# Mutating a minibinder against 3-hydroxyacyl-ACP dehydratase

The target is 3-hydroxyacyl-ACP dehydratase from Desulfovibrionales.

Target sequence: MRLPQPARILLPHQPPMVCIDRLLEAGEDRGLCEVRLVEGHTLLDAKGRLEPCGFVELAAQSVAALKGWERVRRGLPLPLGFLVGVQDFVCSGAARVGDTLRIETVSLGAFEGFGVVRAHITRGETVLAQGRIKLYAPSGAEEE

Starting binder: MSSMRSFVRRKLEHYGEVFIRVVMRKYGLSEEEAIEALIEYAEKYLVFISHFMGPKATEEEVEKVIDLIDDFIKEWKKR

The two are predicted to dock like this:
């Protein structure tokens, strides 16, 4: 199994709640995902614009896709995880219908079921959002 | 309703049943009160508390997540 892969096979969600298109790259603590914001995309508002919480959701689903890839390629079930917070998340640009976004995630560490991931979201070379997201795995599929 | 509130409500409709039930039980809130508290949390912190990967979560697993926002819900309830 090689990359890229559709995100829908790496996430527990079903359309329309699968909000990213594919996982392009996966490293030890890094992932890169992509989405094209088509008309009707769940995270777009009525004017075709992506709101700040939409950037956070894209980042969270990108981490989930990376973790799903690590499990799916080993024939293991998807791990349980929750998005529980953000830190210093800045939306410096606007995204809209028709845009293609890249979402880079880098794990910064984990402690007692909590993980912190740095996210960086771009359109081409333009940074649209960046910050840290907090994840929680209470059962810790890998920890229990 | 703002597009953020609309997005959060839609996510609750698809995946939020267990979250809603836990908030109702733990804080003695109605279904609509539980939904509104979760929406207001998301608006304030730009984060929707939900599971986003893995198997469907149990009430016990979800309660551990809800405990992380316990102070917010208690403060919300006082209003």
């Amino acid at each position: 199994m090689r990359l890229p892969q559709p995100a829908r096979i790496l996430l527990p969600h079903q359309p329309p709640m699968v909000c990213i298109d594919r996982l392009l790259e996966a490293g030890e603590d890094r992932g890169l995902c992509e989405v094209r914001l088509v008309e009707g995309h769940t995270l777009l508002d009525a004017k075709g614009r992506l709101e700040p919480c939409g950037f956070v959701e894209l980042a969270a689903q990108s981490v989930a896709a990376l973790k799903g890839w690590e499990r799916v390629r080993r024939g293991l079930p998807l791990p349980l995880g929750f998005l529980v917070g953000v830190q210093d998340f800045v939306c410096s640009g606007a995204a809209r219908v028709g845009d293609t976004l890249r979402i880079e995630t880098v794990s910064l560490g984990a402690f007692e079921g909590f993980g912190v991931v740095r996210a960086h979201i771009t359109r081409g070379e333009t940074v649209l959002a960046q910050g840290r997201i907090k994840l929680y795995a209470p059962s810790g599929a890998e920890e229990e | 309703m703002s597009s953020m509130r609309s997005f959060v409500r839609r996510k609750l409709e698809h995946y939020g049943e267990v979250f809603i039930r836990v908030v109702m039980r733990k804080y003695g809130l109605s279904e609509e009160e539980a939904i509104e508290a979760l929406i207001e949390y998301a608006e304030k912190y730009l984060v929707f508390i939900s599971h986003f990967m893995g198997p469907k979560a149990t009430e016990e697993e979800v309660e551990k997540v809800i405990d992380l926002i316990d102070d917010f819900i208690k403060e919300w309830k006082k209003r």

All structures and binding effects described here are computed predictions, not laboratory measurements.

## The first helix and the paired strand

Does H14F improve predicted binding, or is it a liability? Neither; it's neutral. In the binder's first helix, histidine rests against target M17. Phenylalanine also reaches target P16, but binder M4 loses a backbone hydrogen bond to target E51. The starting design remains the reference, the best so far, on which each variant is built.

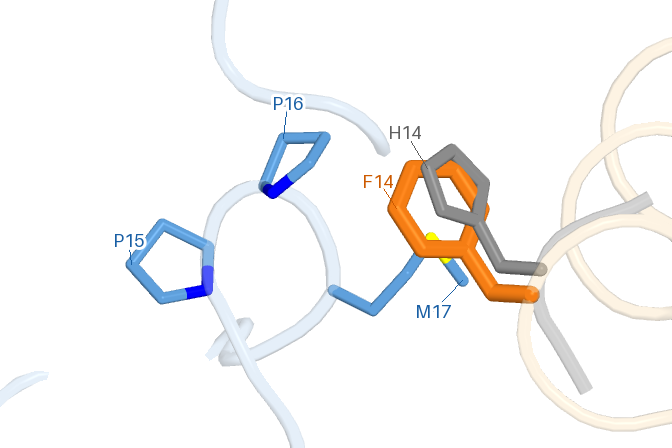
H14F beside target P15, P16 and M17, with the old side chain gray, the new one orange and target residues blue. Here and below, any dashes link polar atoms that lie close in one sampled model; the text follows the consensus of the predictions, so the two can differ.

Could R10Y+F52L cost the binder some of its grip? No, the predicted grip tightens. Arginine hardly reaches the target, whereas tyrosine lies against its nonpolar P16 and M17. On the binder's strand, leucine 52 keeps phenylalanine's contacts with target A60, G81 and L83 and adds F82. Either mutation could be responsible, and both enter the reference.

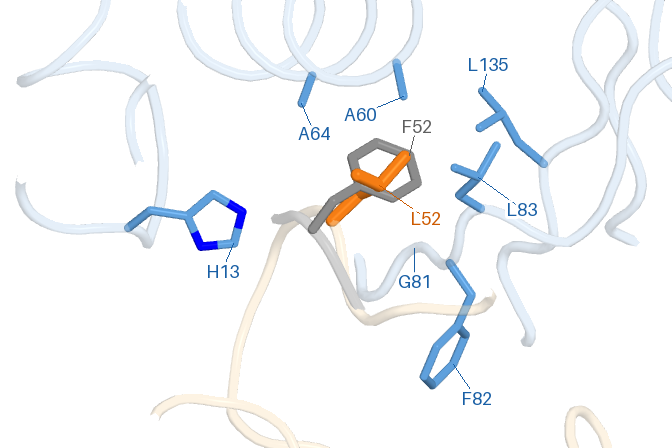
F52L among target A60, A64, F82 and L83.

Does H51Y+G54Q strengthen the binder's hold? No, modelled binding gets weaker. Tyrosine adds a backbone hydrogen bond with target H13, and glutamine meets target L80. However, binder S50 and M53 lose their backbone bonds to target L83 and G81, suggesting that strand pairing outweighs these gains.

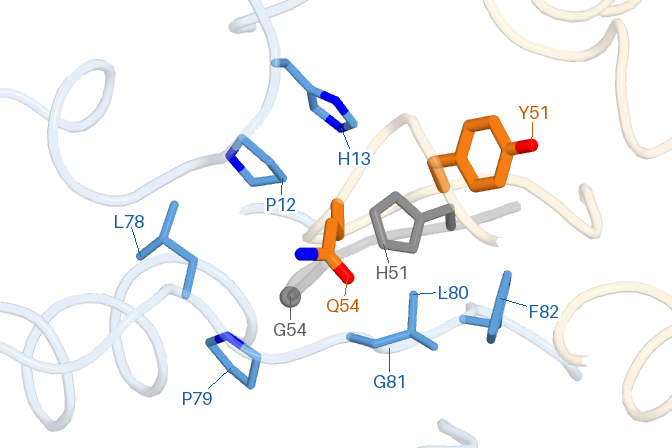
H51Y+G54Q near target H13, L80 and F82.

Would K11R+P55N make this binder worse or better? Far worse, by prediction. Arginine keeps lysine's salt bridge to target E57 and adds a hydrogen bond to target H13. In the loop after the strand, asparagine largely gives up proline's contact with target L80. Losing proline's rigidity may hurt, but neither mutation is tested alone.

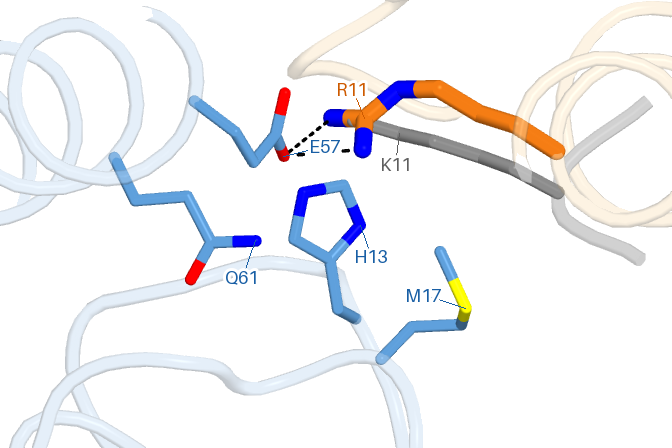
K11R near target H13, M17 and E57.

Is the Y10I+M53F+V62W variant an improvement over the reference? Yes, a predicted improvement, and it becomes the reference. Like methionine, phenylalanine 53 touches target A64, K67 and G81, but its broad ring also covers the target's L78, P79 and L80. Tryptophan takes over valine's contact with target F82, while isoleucine sheds most of tyrosine's packing. Position 53 is a plausible but unproven source of the gain.

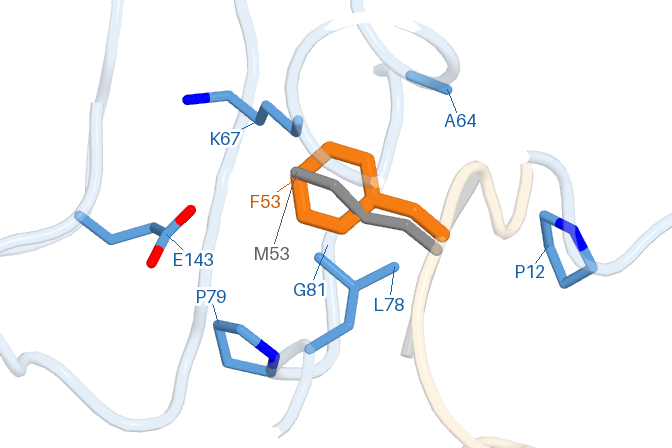
M53F among target A64, K67, L78 and P79.

If the reference acquires M4F+S50I, which direction would binding move? Sharply downward, in the prediction. Phenylalanine keeps methionine's contact with target C53 and adds a backbone hydrogen bond to target E51. Isoleucine loses serine's backbone bond to target L83, so a bulky residue at 50 may disturb the pairing.

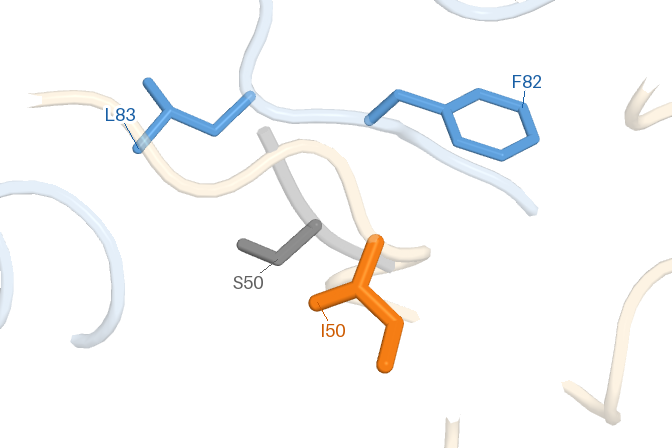
S50I beside target F82 and L83.

Does K11R+L52F+F53M improve binding, or is it a liability? It's a large predicted liability. Arginine preserves the salt bridge, and phenylalanine 52 gives up target A60 while reaching H13 and L135. Methionine 53 loses target L78 and L80. Thinner coverage of that target loop may contribute, though the three effects cannot be separated.

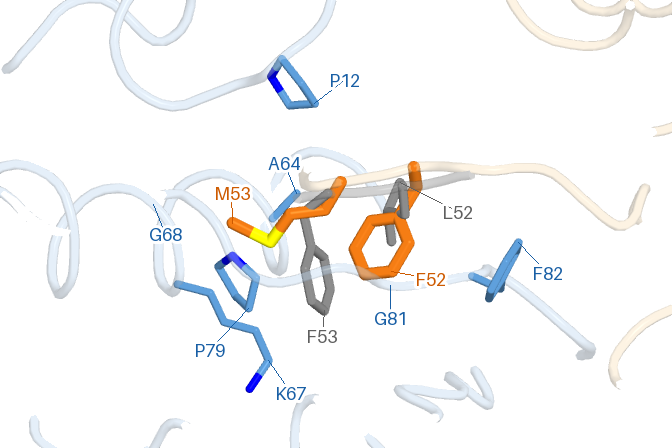
L52F+F53M near target A64, K67, P79 and F82.

## The strand and its flanking loops

Could L46K+F53L cost the binder some grip? Yes, the modelled grip loosens greatly. Leucine 46, in the loop before the strand, sits against target P52, C53, V56 and F89, a nonpolar patch that charged lysine mostly leaves. Leucine 53 falls short of target L80. Either loss could matter.

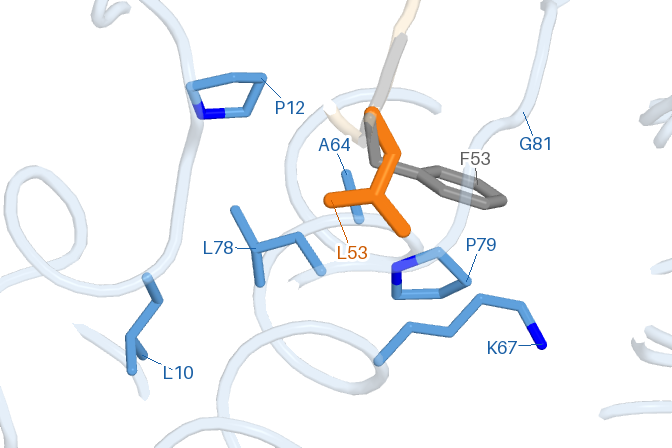
F53L among target A64, K67, L78 and P79.

Does A57L strengthen the hold on the target? No, predicted binding gets much weaker. Alanine, in the loop after the strand, tucks against target L80 and F82. With leucine the binder cannot be placed reliably, so its contacts are unknown; there may be room for only a small side chain.

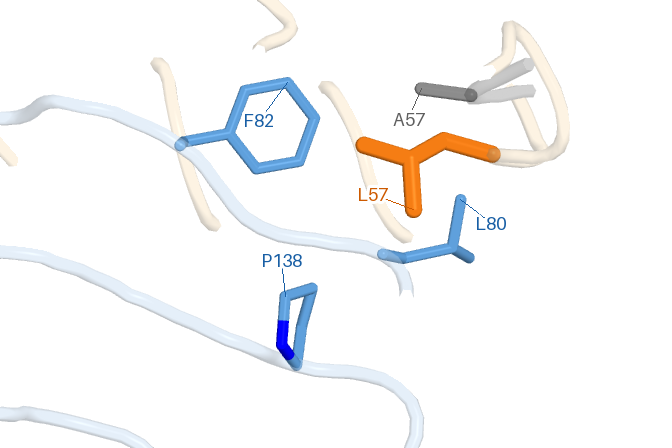
A57L near target L80, F82 and P138.

Hypothetically, would L46I+V47L+A57F make binding worse or better? Much worse, the prediction says, and the binding arrangement is again uncertain. The original residues touch the target's V56 patch, its L83 and G85, and its L80 and F82, respectively. Crowding at 57 would fit the previous result, although the other mutations may contribute.

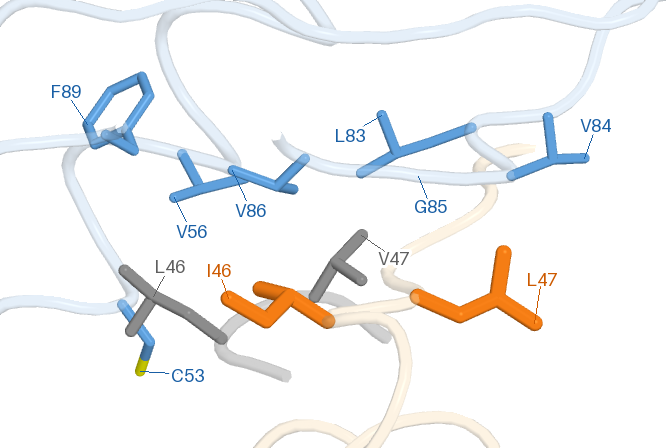
L46I+V47L near target V56, L83, G85 and F89.

Is the S50P variant an improvement over the reference? No, it's a large predicted step backward, with no dependable placement on the target. Serine's backbone bonds to target L83. Proline lacks an amide hydrogen and restricts the backbone, which probably disrupts the pairing.

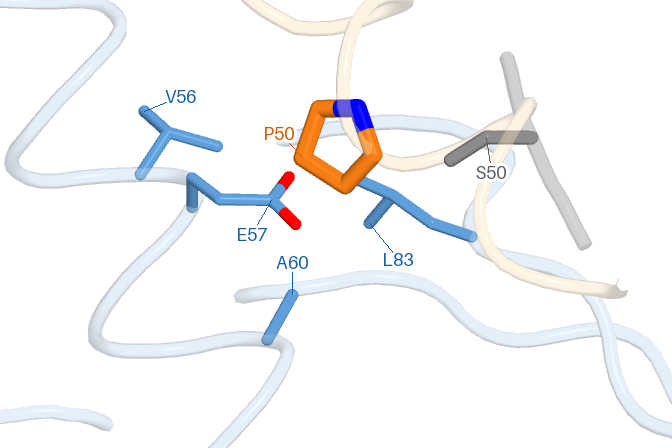
S50P, laid onto the earlier design's pose, near target V56, E57, A60 and L83.

If the reference acquires L52Y, which way would binding move? Steeply downward, as modelled. Leucine touches target A60, A64 and F82. Tyrosine keeps A60 but shifts toward the target's E57, Q61 and L83, hydrogen bonding to E57. That bond apparently cannot compensate for fitting a larger, more polar group into leucine's space.

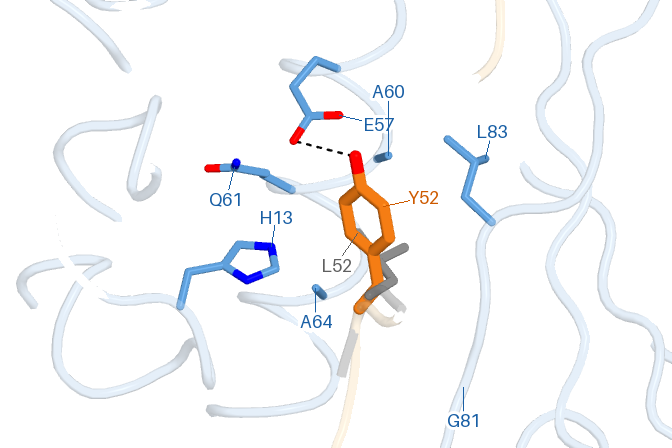
L52Y among target E57, A60, Q61 and L83.

Does L52I+F53I improve binding, or is it a liability? It's a severe liability in the prediction. Both residues keep their backbone bonds to target G81, but isoleucine 52 trades target A64 for L83, and isoleucine 53 loses target K67 and L78. Side chains that branch next to the backbone may fit these sites poorly.

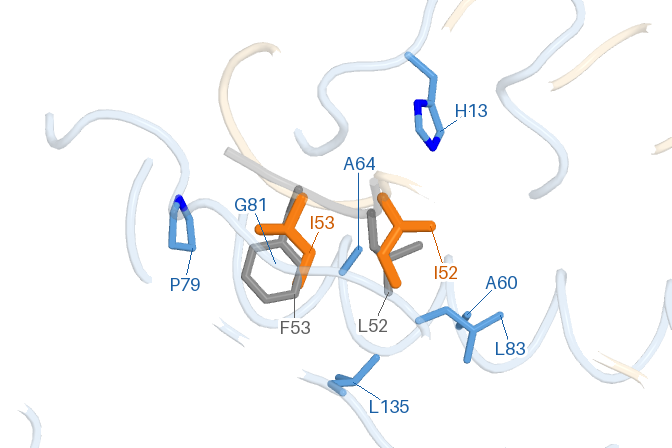
L52I+F53I near target A60, A64, P79 and L83.

Could L46G cost the binder some of its grip? No, the computed grip tightens, and this variant becomes the reference. Glycine gives up leucine's packing against target P52, C53, V56 and F89, while binder V47 gains target V86. The contacts alone do not explain the gain; glycine's flexibility may let the loop settle better.

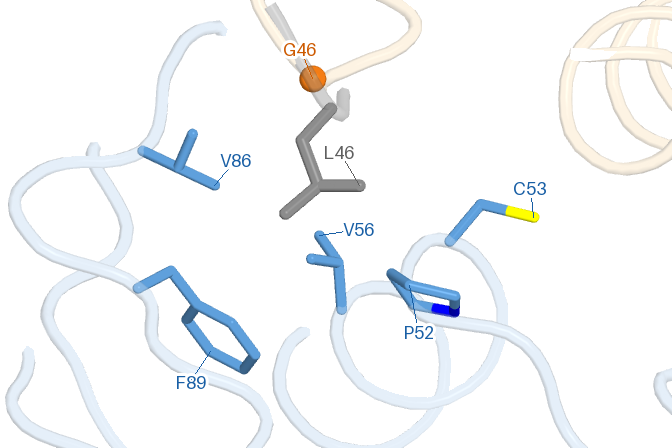
L46G near target P52, C53, V56, V86 and F89.

Does G46D+F53M strengthen the binder's hold? No, binding is predicted to weaken. Aspartate brings a charge near the target's nonpolar V56 patch and, like glycine, only grazes it. Methionine loses the ring's contacts with target L78, P79 and L80. Both changes could be costly.

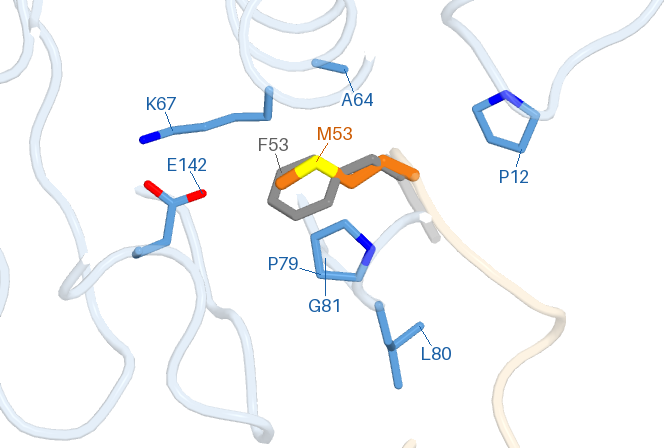
F53M among target A64, K67, P79 and L80.

## The strand and the third helix

Would L52M make this binder worse or better? Worse, as computed. Methionine reaches target V63, L83 and L135 but loses leucine's contact with target A64. Leucine's shape seems to count for more than extra reach.

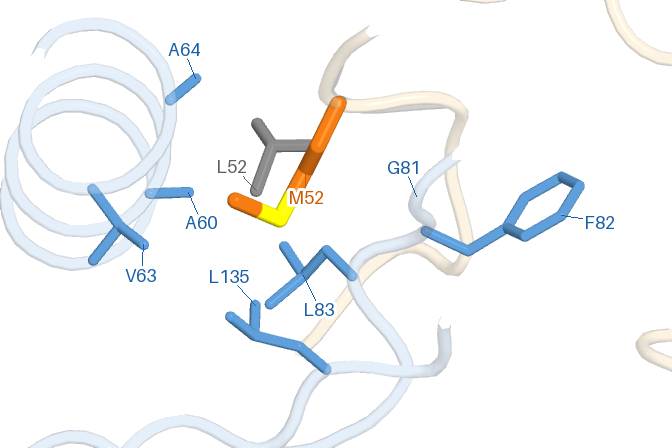
L52M among target A60, V63, A64 and L135.

Is the L68A variant an improvement over the reference? No, it's a major step backward in predicted binding. From the binder's third helix, leucine rests on target V84 and F114, while alanine makes no consistent contact. The shorter side chain probably leaves this hydrophobic patch uncovered.

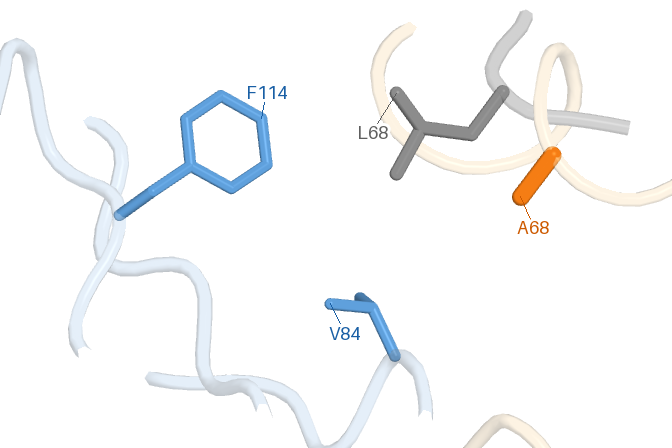
L68A opposite target V84 and F114.

If the reference, now carrying G46, acquires L52Y, where would binding go? Far downward, according to the prediction. Tyrosine again bonds to target E57 and abandons target A64 and F82. The mismatch seems to persist whether binder position 46 holds leucine or glycine.

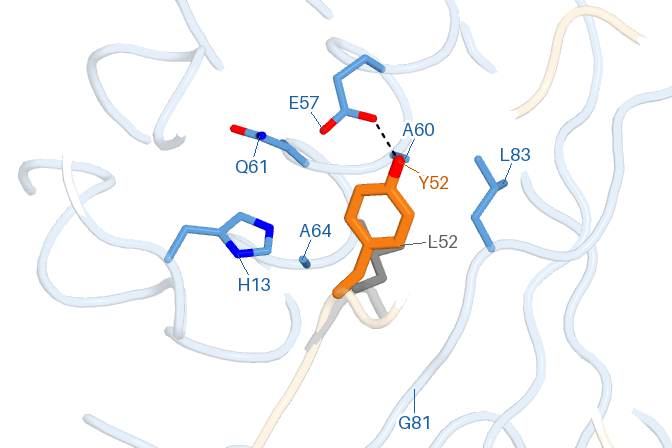
L52Y near target E57, A60, Q61 and A64.

Does F53V improve binding, or is it a liability? It's a heavy predicted liability. Valine keeps the backbone bond to target G81 and touches target A64 and P79, but loses K67, L78 and L80. It appears too short to span the target's helix and loop as phenylalanine does.

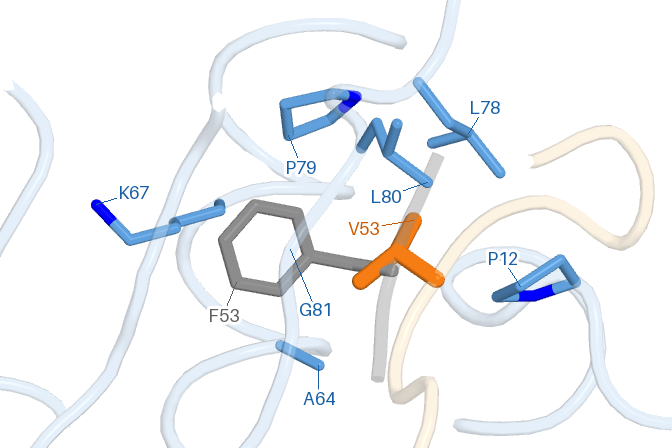
F53V among target A64, K67, L78, P79 and L80.

## The whole interface

The best design carries R10I+L46G+F52L+M53F+V62W. It is predicted to bind far better than the starting design, with a confidently modelled interface.

Final binder: MSSMRSFVRIKLEHYGEVFIRVVMRKYGLSEEEAIEALIEYAEKYGVFISHLFGPKATEEEWEKVIDLIDDFIKEWKKR

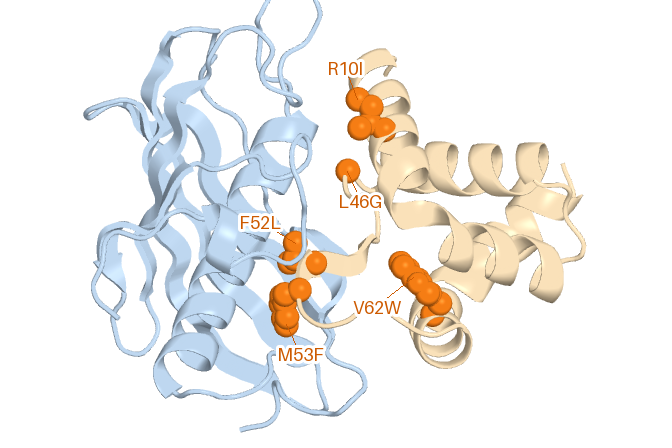
The final complex, with the target pale blue, the binder pale orange and side chains that differ from the start as orange spheres.

What does this target want from a binder? The predictions favor a strand whose backbone pairs with target L83 and G81 through binder positions 50, 52 and 53. They favor serine at 50, leucine at 52 against target A60, A64 and F82, and phenylalanine at 53, spanning from target A64 and K67 to the L78–L80 loop.

Around that strand, they favor glycine at binder position 46, a small alanine at 57, and leucine at 68 over target V84 and F114. The best design also keeps its first helix against target M17 and its K11 salt bridge to target E57, though no variant isolates their worth.

The predictions argue against proline at 50, tyrosine or methionine at 52, short side chains at 53 or 68, and bulk at 57. Added contacts seem a poor trade when they cost the strand its pairing or its fit.